Researcher: The binder covers a surface of a Desulfovibrio carrier domain-containing protein where helices and loops mix greasy and acidic side chains.

The target is MRYDEISLKVREIVAHLFERDAATLSDDTLLMQDLPCESIDLLEVGVQLGATFHIFVDEERAFLRSLRYQLASAPDAAAFLREHYGHLDEARRQQLAAYYTDADGMALQSPLTLGDIAHWVEQALAATRQDA

The starting binder is SFLIFKDAAQRREFFKILDRFLDRVRQIARWVRKHGNVRRGLRVLRLVLKFFIDQVEDLLRRR

Structure prediction before any mutation:
Amino acid sequence: MRYDEISLKVREIVAHLFERDAATLSDDTLLMQDLPCESIDLLEVGVQLGATFHIFVDEERAFLRSLRYQLASAPDAAAFLREHYGHLDEARRQQLAAYYTDADGMALQSPLTLGDIAHWVEQALAATRQDA
Amino acid sequence: SFLIFKDAAQRREFFKILDRFLDRVRQIARWVRKHGNVRRGLRVLRLVLKFFIDQVEDLLRRR
Repeated sequence: MRYDEISLKVREIVAHLFERDAATLSDDTLLMQDLPCESIDLLEVGVQLGATFHIFVDEERAFLRSLRYQLASAPDAAAFLREHYGHLDEARRQQLAAYYTDADGMALQSPLTLGDIAHWVEQALAATRQDA
Repeated sequence: SFLIFKDAAQRREFFKILDRFLDRVRQIARWVRKHGNVRRGLRVLRLVLKFFIDQVEDLLRRR
């Protein structure tokens, strides 16, 4: 499945849940700030992703659920992100590391985007790919 | 009423699915206690339950 098709399906799931037009959503949409999403909505998104793509959704990684605490425990944030969040490109991983290492920010809102989710789904589908 | 698993691998997969389901139910219960919106909690619970049943049926259908 191509990335643009995955991204579209992810936007459609979220658009339906929040009664929005999918055309107003993009990979840059911030779930917790722009919709806004609550924890129960994100739980529902996780179920819908599993049902739509026929995958077991690792919500910790797909939704960046514990990333703040994981980075606080990691001696090398960049290496940790490369190893465990390889579905995200280097620029995004650097952005997340900077976001969570800003001690003054008390960065309390998740920076999760639809693009983060779509890239996780892409990686999950590639891992289950059945090439002839 | 009791599930009969074909092997240990199927049993382990079932409990992985069950653990995820129970964790989701716990999350819904905490959310409902915090926000007081039982109707929304029940709607999400129904979705979670349906998905759990579908996962178990798929698991048992595999040989």

How do they meet?

Modeller: The binder's first helix runs across target F56, L43 and I40, and its second lies against target I40, E44 and V47. These structures and binding effects are computed, not measured, and may be mistaken.

Researcher: Is binding preserved in the variant with binder changes R20->I, Q27->W, R40->H and L47->Y?

Modeller: No, predicted binding is greatly reduced. W27 reaches target E59 and R65, but I20 loses the hydrogen bond to target V57's backbone, and H40 gives up salt bridges with target E38 and D41. No single change can be blamed.

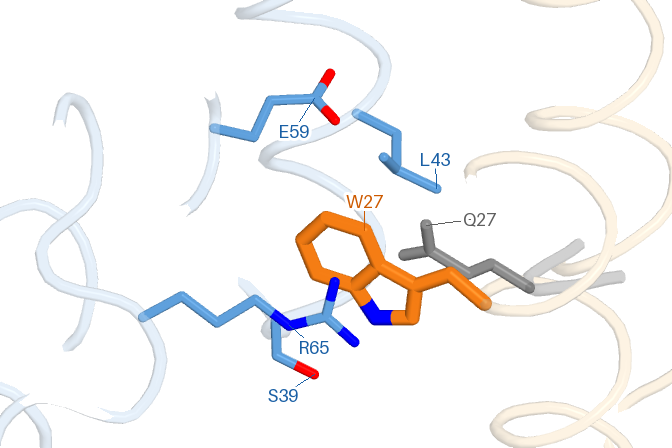
Q27->W near target L43, E59 and R65, with the old side chain gray, the new one orange and target residues blue. Here and below, any dashes link polar atoms that lie close in one sampled model; the text goes by what most predictions agree on, which may be fewer bonds.

Researcher: Would K16->R, I17->L, R20->N and Q27->E tighten or loosen the grip?

Modeller: Loosen it sharply, the predictions say. K16 and R20 lay against target F56, and Q27 against target L43, but the variant has no reliable placement to compare.

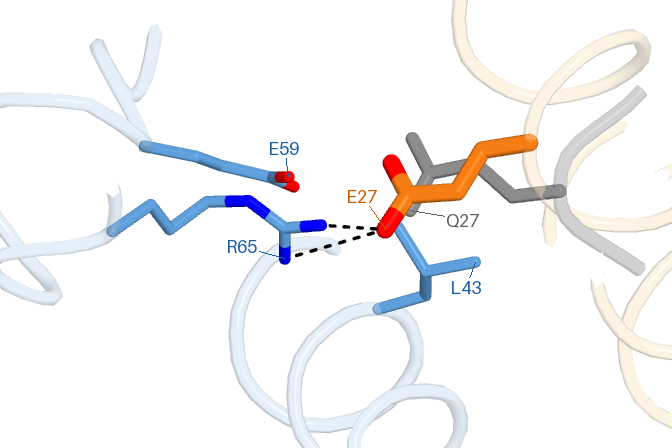
Q27->E near target L43, E59 and R65.

Researcher: Does I17->R sacrifice binding strength?

Modeller: No, predicted strength is about the same. This first-helix position gains a contact with target F56, to no evident benefit. The start remains the incumbent.

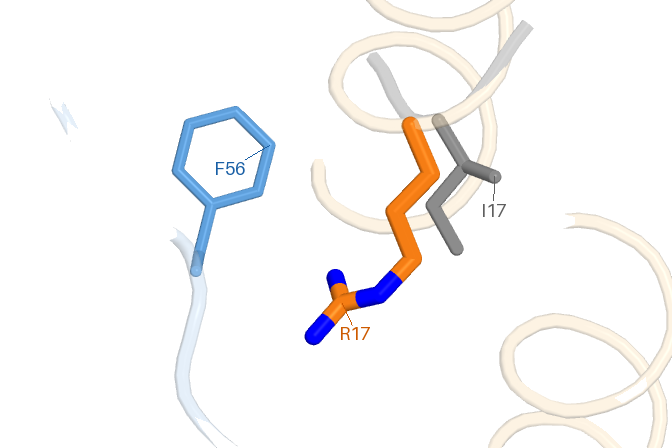
I17->R near target F56.

Researcher: Is binding preserved with I17->R plus I28->V?

Modeller: Preserved and improved, as modelled, so both carry forward. On the first helix, I28 grazed target L43, whereas V28 rests against target I40. R17 has no consistent contact here and was neutral alone, suggesting that the smaller valine helps.

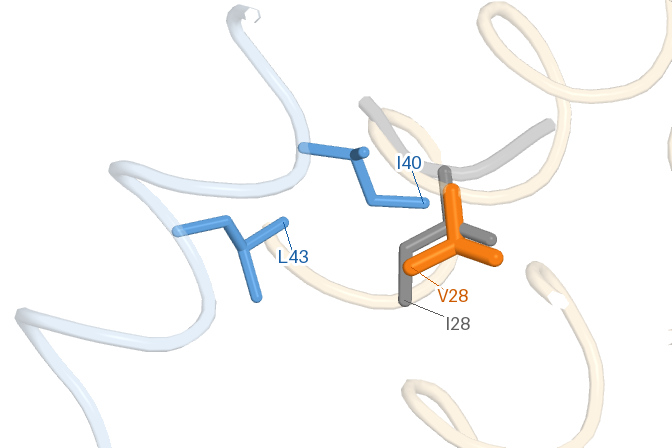
I28->V near target I40 and L43.

Researcher: Would L47->F tighten or loosen the grip?

Modeller: It is expected to loosen it greatly. Both side chains meet target E44 from the second helix, but binder W31 loses its hydrogen bond to target E38. Perhaps the bulky ring shifts the binder.

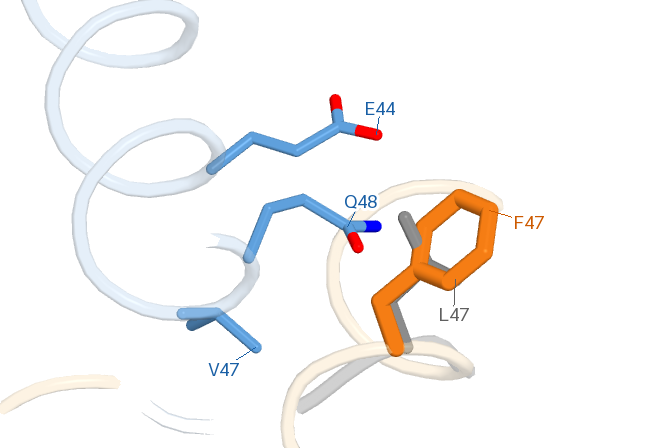
L47->F near target E44, V47 and Q48.

Researcher: Does R20->Q sacrifice strength?

Modeller: No, computed strength improves, giving a new incumbent. Glutamine keeps both the contact with target F56 and the bond to target V57's backbone. That bond evidently needs no positive charge, though the contacts don't explain the gain.

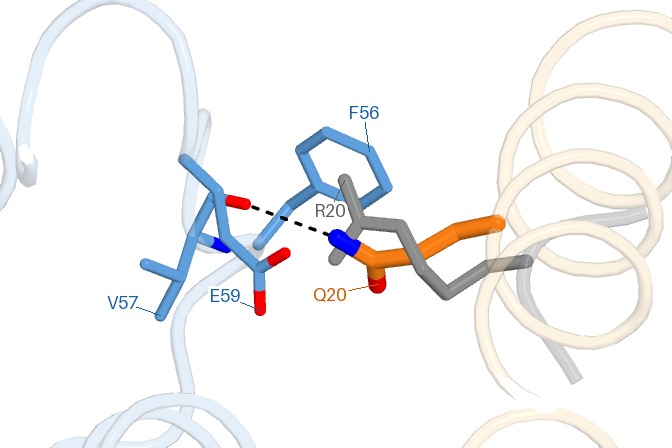
R20->Q near target F56, V57 and E59.

Researcher: Is binding preserved with R24->K and Q27->S?

Modeller: No, it's predicted to fall steeply, with no dependable binding position. R24 lay across target L43 and V47 and paired with target E59, while Q27 also covered L43. Lysine keeps the charge, so charge alone seems insufficient for this pair.

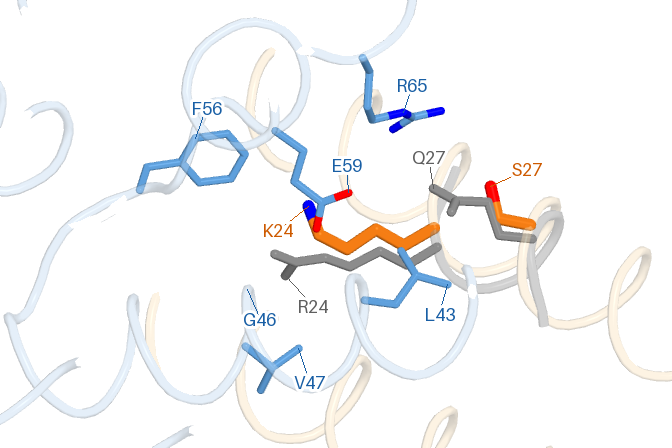
R24->K and Q27->S near target L43, V47, E59 and R65.

Researcher: Would V48->L tighten or loosen the grip?

Modeller: Loosen it, in the model. On the second helix, valine brushes target L43 and V47. Leucine brushes only V47, and binder R24 loses its contact there, possibly displaced by the longer side chain.

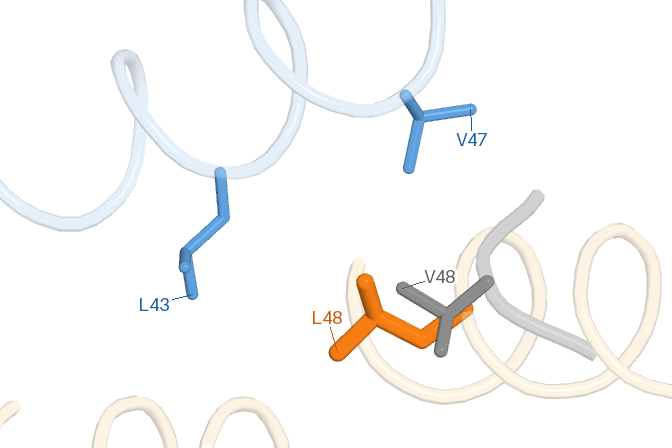
V48->L near target L43 and V47.

Researcher: Do D23->V, Q27->E, R40->L and L47->V sacrifice strength?

Modeller: Yes, a great deal of predicted strength. E27 pairs with target R65 but sits near the like-charged target E59. V23 leaves the interface, L40 drops the salt bridge with target D41, and V47 shifts from target E44 to target V47. Any of these could contribute.

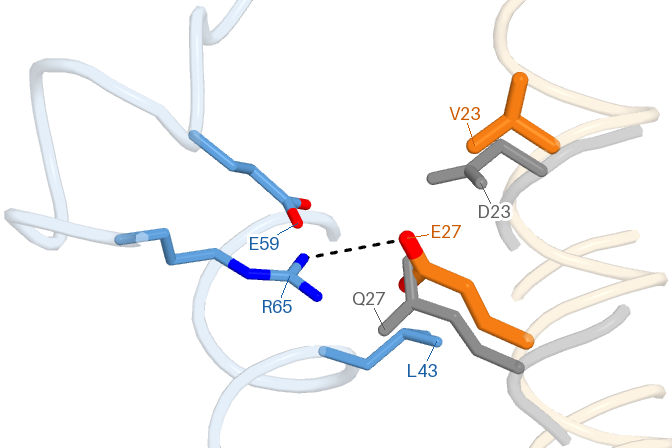
Q27->E and D23->V near target L43, E59 and R65.

Researcher: Is binding preserved with R40->M and L47->F?

Modeller: No, modelled binding is far weaker. Neutral methionine cannot keep the salt bridge with target D41. F47 still meets target E44, but it was already costly alone, so methionine's share is unclear.

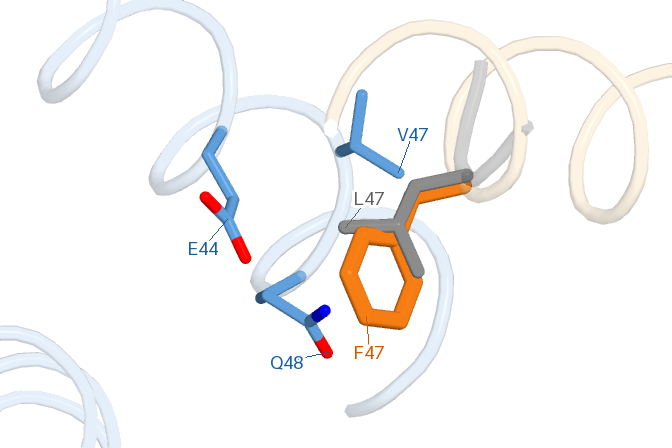
L47->F near target E44, V47 and Q48.

Researcher: Would Q20->N tighten or loosen the grip?

Modeller: Loosen it markedly, by prediction. Asparagine still touches target F56 but loses the bond to target V57's backbone. It is the same amide one carbon shorter, so reach probably matters.

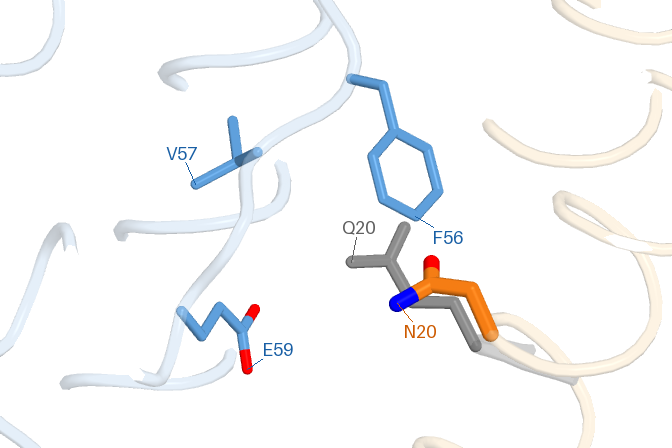
Q20->N near target F56, V57 and E59.

Researcher: Do R24->L and G41->I sacrifice strength?

Modeller: Yes, computed strength drops heavily, and the binder finds no convincing placement. Leucine cannot bond to target E59 as R24 did, and isoleucine adds bulk where glycine skimmed target I40. Either could be responsible.

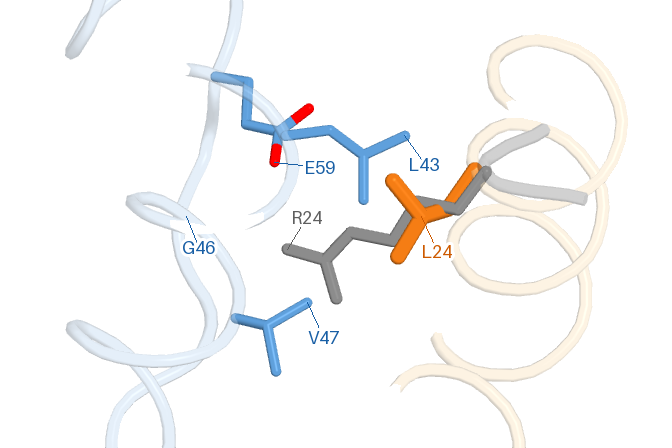
R24->L, laid onto the earlier design's pose, near target L43, V47 and E59.

Researcher: Is binding preserved with Q20->M and F51->T?

Modeller: No, it's expected to be much reduced. M20 keeps target F56 but loses the backbone bond. On the second helix, F51 covered target V47, G50 and A51, while threonine reaches only V47.

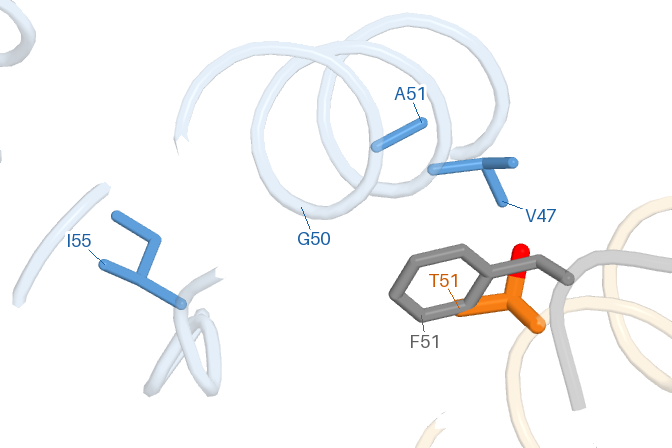
F51->T near target V47, G50, A51 and I55.

Researcher: Would Q20->H and F51->M tighten or loosen the grip?

Modeller: The model has it loosening greatly. M51 retains target V47 and G50, but H20 misses the backbone bond, a recurring suspect. Binder R24 also loses target V47, and binder L47 loses target E44.

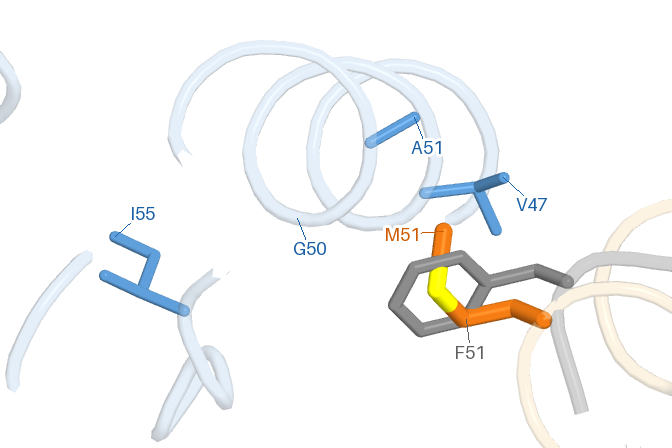
F51->M near target V47, G50, A51 and I55.

Researcher: Do R24->Q, W31->Y, F51->S and Q55->N sacrifice strength?

Modeller: No, predicted strength improves, and this becomes the incumbent. Q24 keeps target L43 and hydrogen-bonds to target E59 in place of the salt bridge. Y31 keeps target I40 but not the bond to E38, S51 only grazes target V47, and N55 newly meets target F56. Binder K16 gains a salt bridge with target D58, and Q20 adds a bond to target E59's backbone. A closer fit along that loop may explain the gain, but no single change earns the credit.

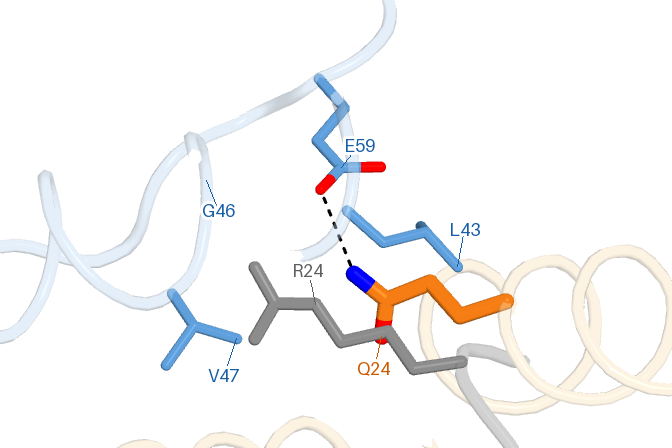
R24->Q near target L43, V47 and E59.

Researcher: Is binding preserved with K16->M and Q27->K?

Modeller: No, it's greatly reduced in the prediction. M16 loses target D58. K27 pairs with target E59 but crowds the positive target R65, to which Q27 hydrogen-bonded. Binder D23's salt bridge with R65 and Q20's bond to E59 also disappear.

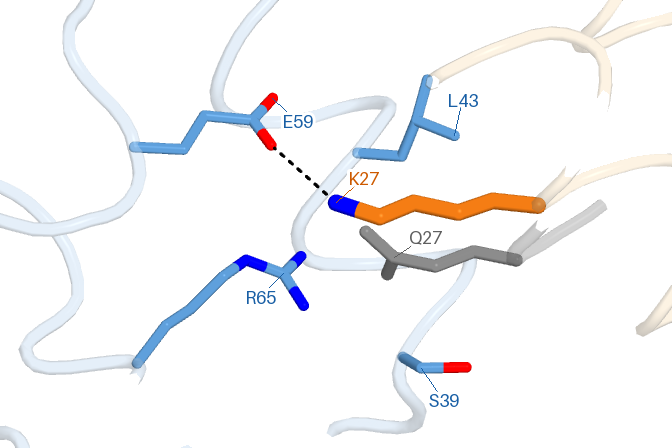
Q27->K near target L43, E59 and R65.

Researcher: Would V48->I tighten or loosen the grip?

Modeller: Neither, likely, so the incumbent stays. In the model, isoleucine brushes target L43 and V47 as valine does. Unlike leucine, it shares valine's branching near the backbone, which may be why it fits.

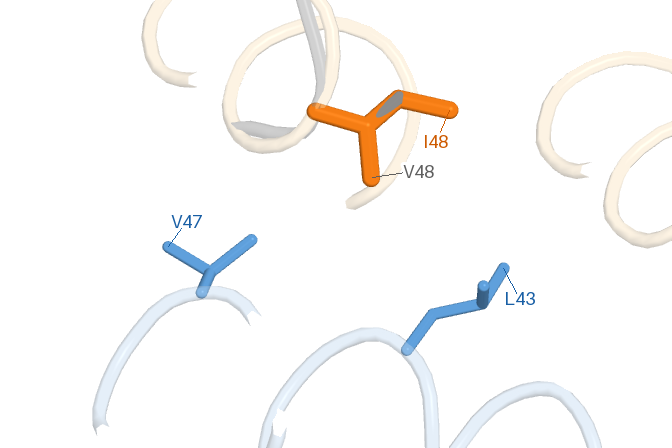
V48->I near target L43 and V47.

Researcher: Which design is best overall?

Modeller: The one carrying I17->R, I28->V, R20->Q, R24->Q, W31->Y, F51->S and Q55->N. It has a confidently modelled interface and is predicted to bind far better than the start.

Its sequence is SFLIFKDAAQRREFFKRLDQFLDQVRQVARYVRKHGNVRRGLRVLRLVLKSFIDNVEDLLRRR

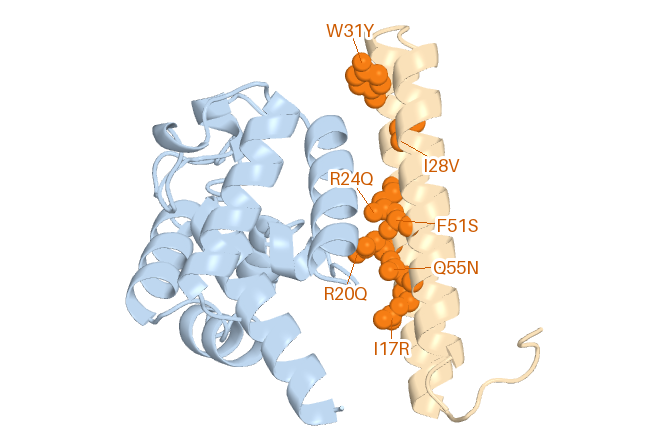
The final complex, with the target pale blue, the binder pale orange and side chains that differ from the start as orange spheres.

Researcher: What does this target want from a binder?

Modeller: The predictions favor a polar side chain at binder position 20 that lies against target F56 and reaches the loop's backbone. Glutamine does best, and every variant seen to lose that bond fares much worse.

The best design also pairs binder K16 with target D58, D23 with target R65, and R40 with target D41 and E44. Its Q24 and Q27 cover target L43 while bonding to E59 and R65. Charge at binder position 27 looks risky, probably because either sign has a like-charged neighbor, though it never appears as a lone change.

Around target I40, L43 and V47, the predictions favor modest nonpolar binder residues: valine at 28, leucine at 47, and valine or isoleucine at 48, alongside an aromatic at 31. Position 51 can do without its ring, at least with the accompanying changes. They disfavor a ring at 47, leucine at 48, and a side chain at 20 too short to reach the target's backbone.